# Mutating a nanobody against a spider DUF19 protein

The target is a DUF19 domain-containing protein from Araneus ventricosus.

Target sequence: MVVIYGFSMDPESLNIYYDCYNFGNCVSDGQSHQKLQHCISNVTAQDLEEAYQYVNGGFFKYKSSDEVDAVKEYCSYKGQQKRDAFDETLNGVLSYKMKVCASSQEQDQCTRFKKALNCFFPILEEFHEQGKC

Starting nanobody, numbered sequentially: QVQLQESGGGLVQAGGSLRLSCAASGTTFSLIVSGWYRQAPGKEREFVATIRYKGGANYADSVKGRFTISRDNAKNTVYLQMNSLKPEDTAVYYCAVIEVRNLLAEYWGQGTQVTVSS

The structures and binding effects described here all come from computation rather than experiment.

## V33N

Problem: What happens when the binder's CDR1 residue Val33 becomes asparagine?

Solution: Predicted affinity decreases, and the candidate has no reliable pose. Val33 rests against the target's Leu94, a hydrophobic neighbor that probably suits a polar amide poorly. Valine stays.

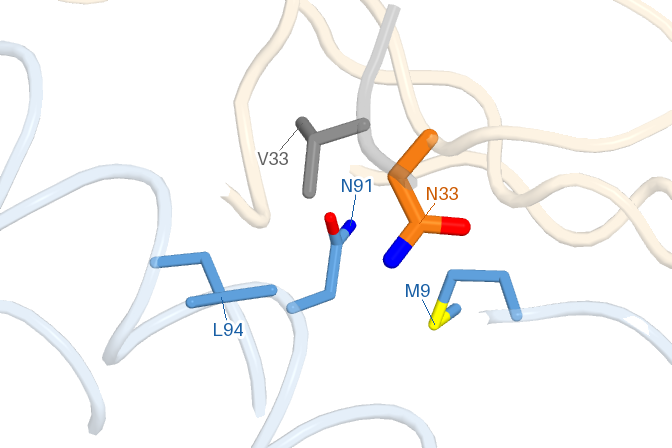
V33N laid onto the earlier pose near target Met9, Asn91 and Leu94, with the old side chain gray, the new one orange and target residues blue. The close-ups each come from a single predicted structure, whose polar contacts are dashed; the description keeps to bonds found in a majority of the models.

## Y107M

Problem: Does replacing Tyr107 with methionine in CDR3 matter?

Solution: Predicted affinity holds level. Neither side chain touches the target consistently, which may explain the tolerance. Binder Leu103 gains packing against target Phe121, but the mutation is not kept.

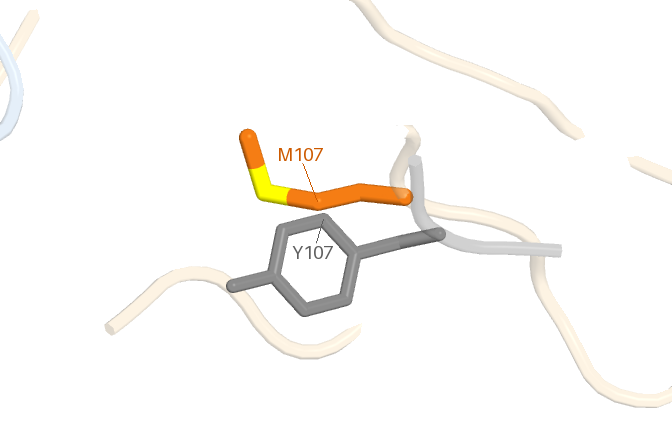
Y107M, with no target residue close enough to draw.

## T50N

Problem: How does asparagine fare in place of CDR2's Thr50?

Solution: It decreases predicted affinity and leaves the binding pose uncertain. Thr50 hydrogen-bonds to target Asn91. Asparagine can also form hydrogen bonds, but its different reach and shape may fit badly here. Threonine remains.

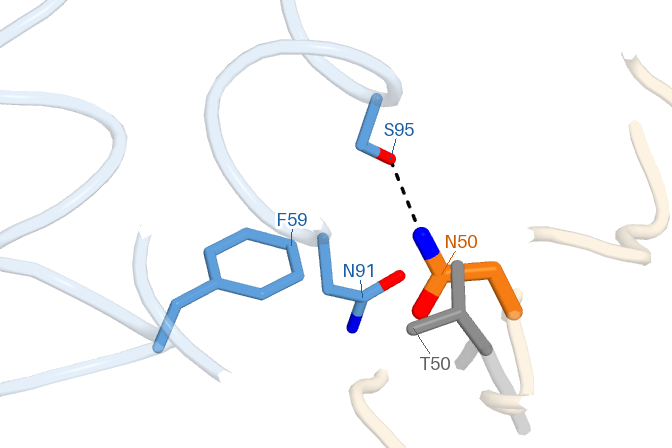
T50N beside target Phe59, Asn91 and Ser95.

## N58S and R101H

Problem: What follows from pairing N58S in CDR2 with R101H in CDR3?

Solution: Predicted affinity is essentially unchanged. Ser58 still packs against target Phe59, but trades asparagine's hydrogen bonds to Asn91 and the Phe59 backbone for one to Glu88, perhaps an even exchange. Binder position 101 only grazes the target near Phe7 with either side chain. Neither mutation is adopted.

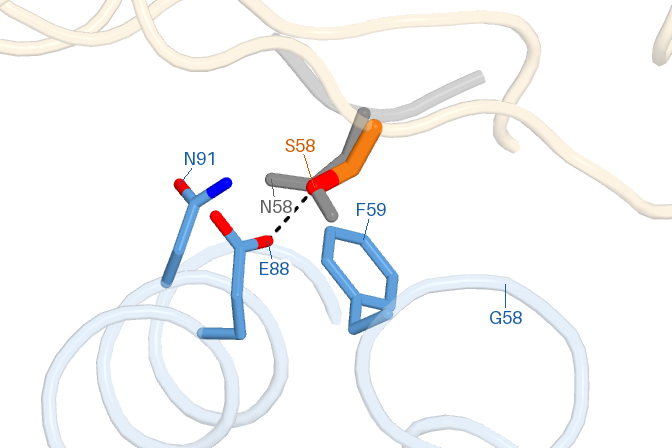
N58S among target Gly58, Phe59, Glu88 and Asn91.

## Y53L and R101A

Problem: What if CDR2's Tyr53 becomes leucine while CDR3's Arg101 becomes alanine?

Solution: Predicted affinity decreases, with no dependable pose to inspect. In the working design, Tyr53 lies against target Pro11, and Arg101 brushes Tyr5 and Phe7. Either mutation could be responsible, and both are set aside.

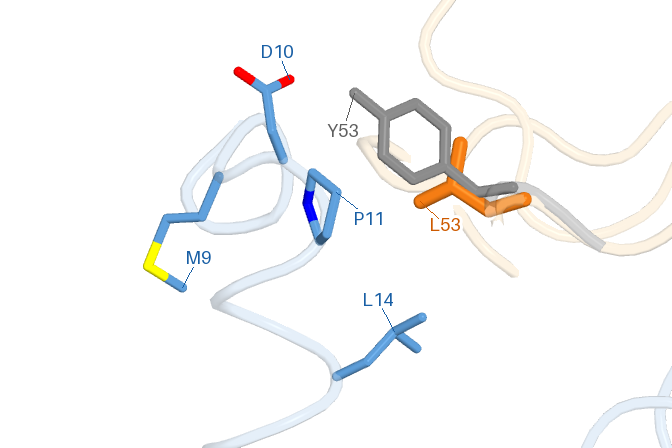
Y53L near target Met9, Asp10, Pro11 and Leu14.

## V97I and I98V

Problem: Two neighboring CDR3 residues swap identities. How does the candidate compare?

Solution: There is no appreciable change in predicted affinity. Binder position 97 skims target Met98 either way. The shorter Val98 keeps isoleucine's packing on Met98 but loses Leu94, while binder Tyr53 picks up Leu14. Both replacements remain hydrophobic and branched, which may soften the change. The working design stands.

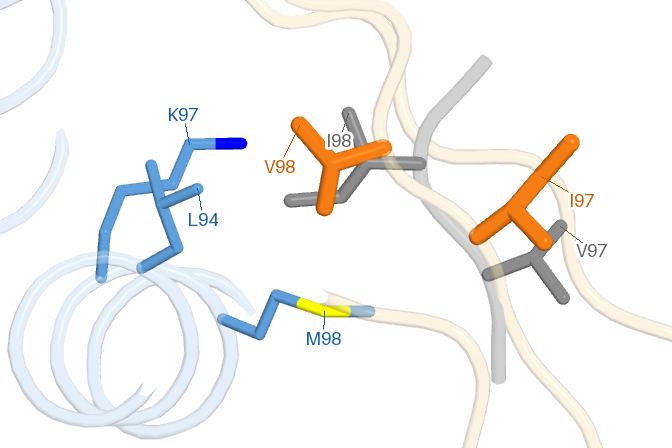
I98V and V97I beside target Leu94, Lys97 and Met98.

## K54S and L104A

Problem: What comes of shortening both Lys54 in CDR2 and Leu104 in CDR3?

Solution: Predicted affinity increases greatly. Lys54 hardly reaches target Pro11, whereas Ser54 hydrogen-bonds to Glu88. Leu104 packs against target Lys114 and Asn118; Ala104 retains the Lys114 contact and adds a hydrogen bond from its backbone to Lys97.

The whole binder also shifts. Its Ala24 meets target Phe7, Ser30 meets Asp10, and Glu44 bonds to the Ser104 backbone. Binder Tyr37, Phe47 and Thr50 give up contacts with Ser95, Phe59 and Asn91, respectively. Smaller side chains may permit a better seating, though neither mutation can be credited alone. This becomes the working design.

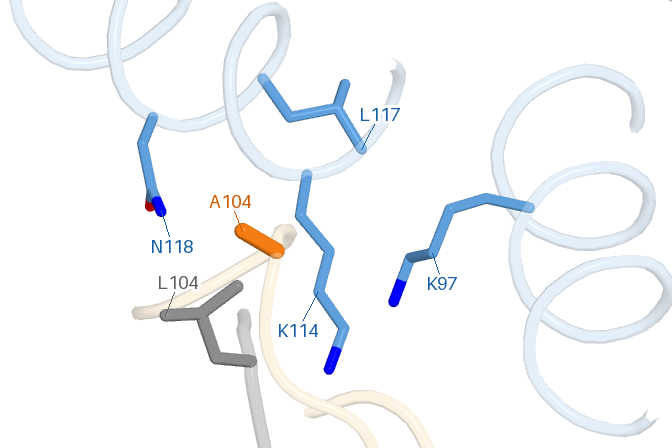
L104A with target Lys97, Lys114, Leu117 and Asn118.

## Y53L

Problem: On this new background, what does leucine at CDR2 position 53 do by itself?

Solution: Predicted affinity increases. In the shifted pose, Tyr53 packs against target Met9, Leu14, Asp87 and Asn91 and hydrogen-bonds to the latter two, while leucine merely brushes Leu14. These local losses do not explain the gain.

Elsewhere, binder Tyr37 gains a hydrogen bond to the target's Lys99 backbone and Val100 packs against Asp10, although Ser30 loses Asp10 and Val78 loses Phe7. Removing the ring may let other parts settle. The earlier decrease with Y53L could therefore reflect R101A or the different background. Leu53 is carried forward.

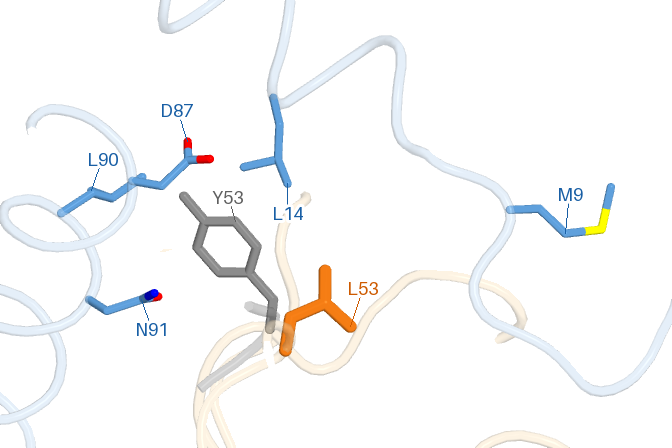
Y53L among target Met9, Leu14, Asp87, Leu90 and Asn91.

## I98T

Problem: What is the effect of threonine in place of CDR3's Ile98?

Solution: The mutation decreases predicted affinity. Ile98 packs against target Leu94 and Met98, but the smaller, more polar threonine only skims Leu94 and Lys97. The pose moves: binder Ile32 loses Leu90, Val33 loses Met98, and Tyr37 bonds to Ser95 instead of Lys99. Since valine was tolerated in an earlier pair, hydrophobic character may matter more than length. Ile98 stays.

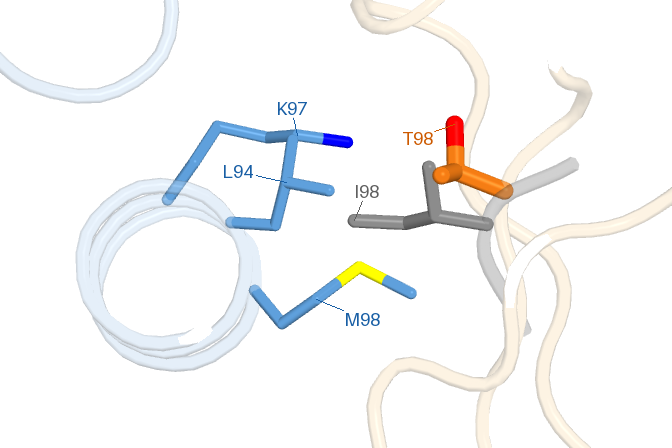
I98T facing target Leu94, Lys97 and Met98.

## I32F and V33L

Problem: How does enlarging two adjacent hydrophobic residues in CDR1 play out?

Solution: Predicted affinity decreases sharply. Phe32 adds target Leu14 and Asn91 to isoleucine's contacts with Leu90 and Leu94, and Leu33 adds Ser95 to valine's Leu94 and Met98. However, binder Tyr37 loses its hold on Lys99, and Arg52 stops packing against Glu88. The added bulk may prop the surfaces apart. The pair is dropped.

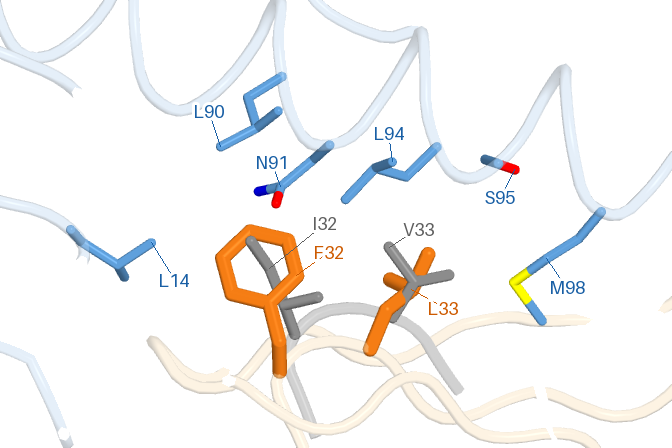
I32F and V33L against target Leu14, Leu90, Asn91, Leu94, Ser95 and Met98.

## L53I and R101F

Problem: What happens with isoleucine at CDR2 position 53 and phenylalanine at CDR3 position 101?

Solution: A large decrease in predicted affinity follows, and no convincing pose emerges. Leu53 only grazes target Leu14, and Arg101 sits loosely by Asp10, Ser13 and Tyr17. Such light contacts do not explain the drop, though losing a positive charge near Asp10 could contribute. Neither mutation is kept.

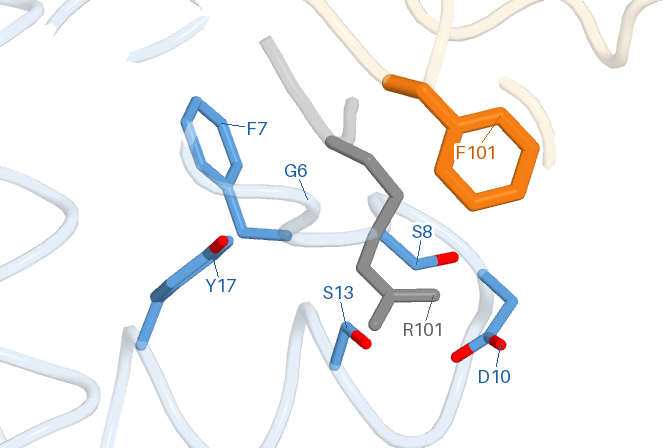
R101F near target Gly6, Phe7, Ser8, Asp10, Ser13 and Tyr17.

## V33L and R101S

Problem: How does V33L in CDR1 fare when paired with R101S in CDR3?

Solution: Predicted affinity decreases steeply. Leu33 keeps target Leu94 and Met98 and adds Asn91, while Ser101 lacks even arginine's light contacts. Binder Ile32 loses Leu90, and Tyr37 again loses Lys99. That last loss in both V33L candidates suggests crowding by leucine, although neither isolates it. The working design is unchanged.

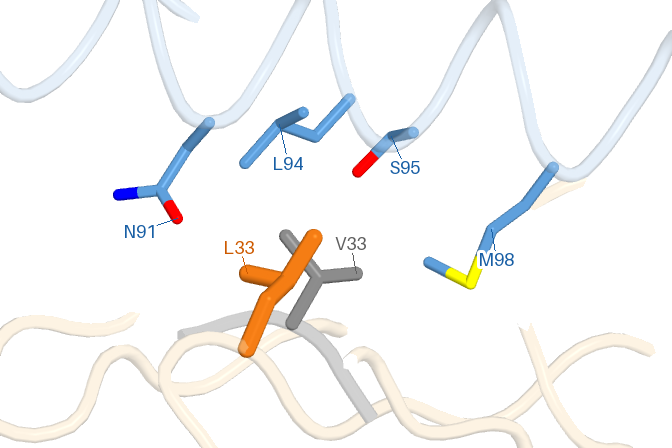
V33L beside target Asn91, Leu94, Ser95 and Met98.

## A105E and E106T

Problem: This candidate moves a negative charge one position earlier in CDR3. What results?

Solution: Predicted affinity increases. Ala105 scarcely touches target Lys97, whereas Glu105 bonds to it through its backbone and forms a salt bridge with Lys114. Glu106 had bridged both lysines and packed against target Cys101; Thr106 instead hydrogen-bonds to Lys97 and packs against Met98. The pair plausibly serves the lysines well while its threonine methyl group suits the methionine. Both mutations join the working design.

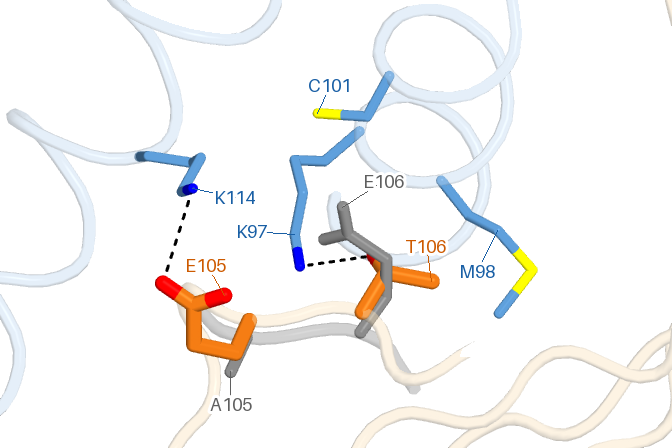
E106T and A105E with target Lys97, Met98, Cys101 and Lys114.

## A104H

Problem: What does histidine do in place of CDR3's Ala104?

Solution: Predicted affinity stays about the same. His104 preserves alanine's backbone bond to target Lys97 and its packing on Lys114 and Asn118, adding contact with Leu117 and a hydrogen bond to Asn118. There seems to be room for a larger residue, but the extra contacts bring no clear benefit. Alanine remains.

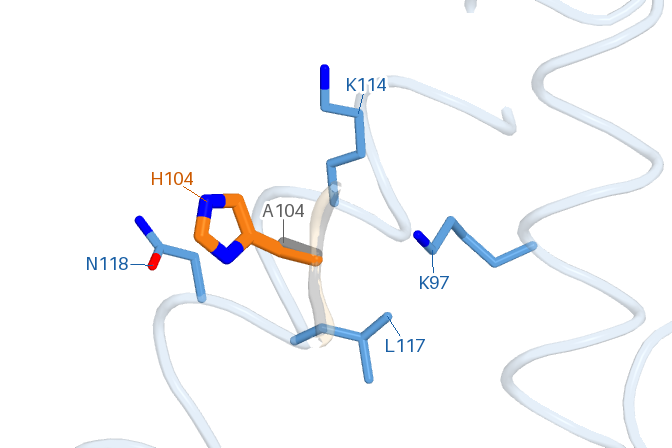
A104H with target Lys97, Lys114, Leu117 and Asn118.

## S34F and I98F

Problem: What if phenylalanine replaces both Ser34 in CDR1 and Ile98 in CDR3?

Solution: Predicted affinity decreases substantially, and the pose becomes unreliable. Ser34 lightly touches target Phe7, while Ile98 already fits against Leu94 and Met98. Either ring might crowd the interface or disturb the nanobody's fold. Both are discarded.

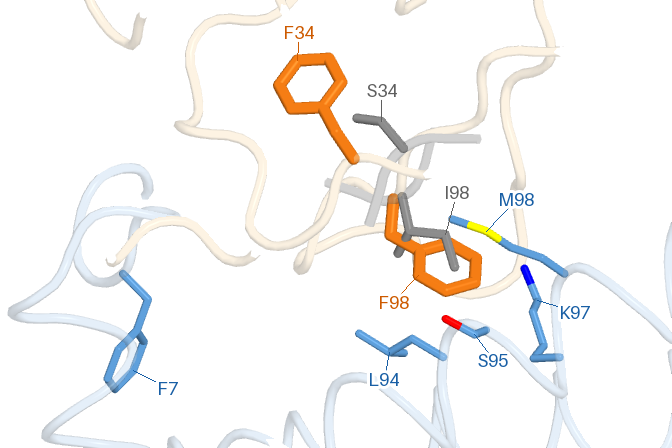
I98F and S34F near target Phe7, Leu94, Ser95, Lys97 and Met98.

## The resulting design

The best design carries Y53L, K54S, L104A, A105E and E106T. Its predicted affinity is far above the starting design's, and its interface is modelled with confidence.

Final sequence: QVQLQESGGGLVQAGGSLRLSCAASGTTFSLIVSGWYRQAPGKEREFVATIRLSGGANYADSVKGRFTISRDNAKNTVYLQMNSLKPEDTAVYYCAVIEVRNLAETYWGQGTQVTVSS

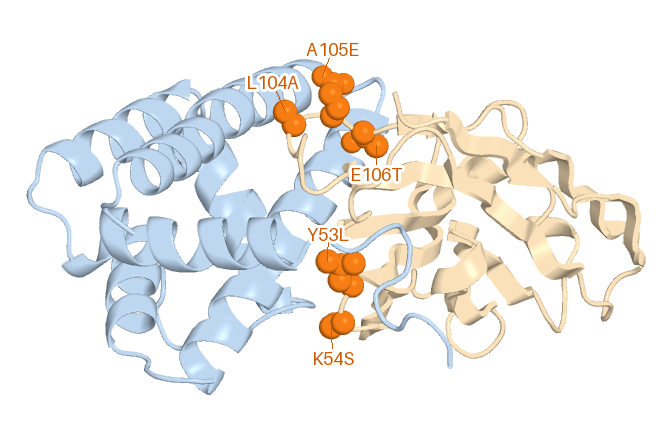
The final complex, with the target pale blue, the binder pale orange and side chains that differ from the start as orange spheres.

## What this target wants

The predictions favor compact hydrophobic side chains against the target's helical patch of Leu90, Leu94 and Met98, supplied by binder Ile32, Val33 and Ile98. Polar replacements at 33 or 98 decrease predicted affinity, as does every pair that enlarges one of these three residues.

Around target Lys97 and Lys114, they favor backbone hydrogen bonds from binder residues 103 to 105, with glutamate at 105 and threonine at 106. Binder Leu103 provides hydrophobic packing against Tyr17, Leu94 and Phe121. Alanine suffices at 104, where it arrived together with Ser54, and leucine is preferred to tyrosine at 53 in the shifted pose.

Binder Arg101 appears worth keeping. It ultimately forms a salt bridge with target Asp10 and a hydrogen bond with Ser13, and the pairs replacing it with alanine, phenylalanine or serine all decrease predicted affinity, although an early pair with histidine is neutral. Binder Arg52 likewise complements target Glu88, while framework residues Arg71, Asn76 and Val78 gather around Phe7.

Above all, the predictions argue against adding bulk that gains local contacts at the expense of distant ones, such as the bond from binder Tyr37 to the target's Lys99 backbone.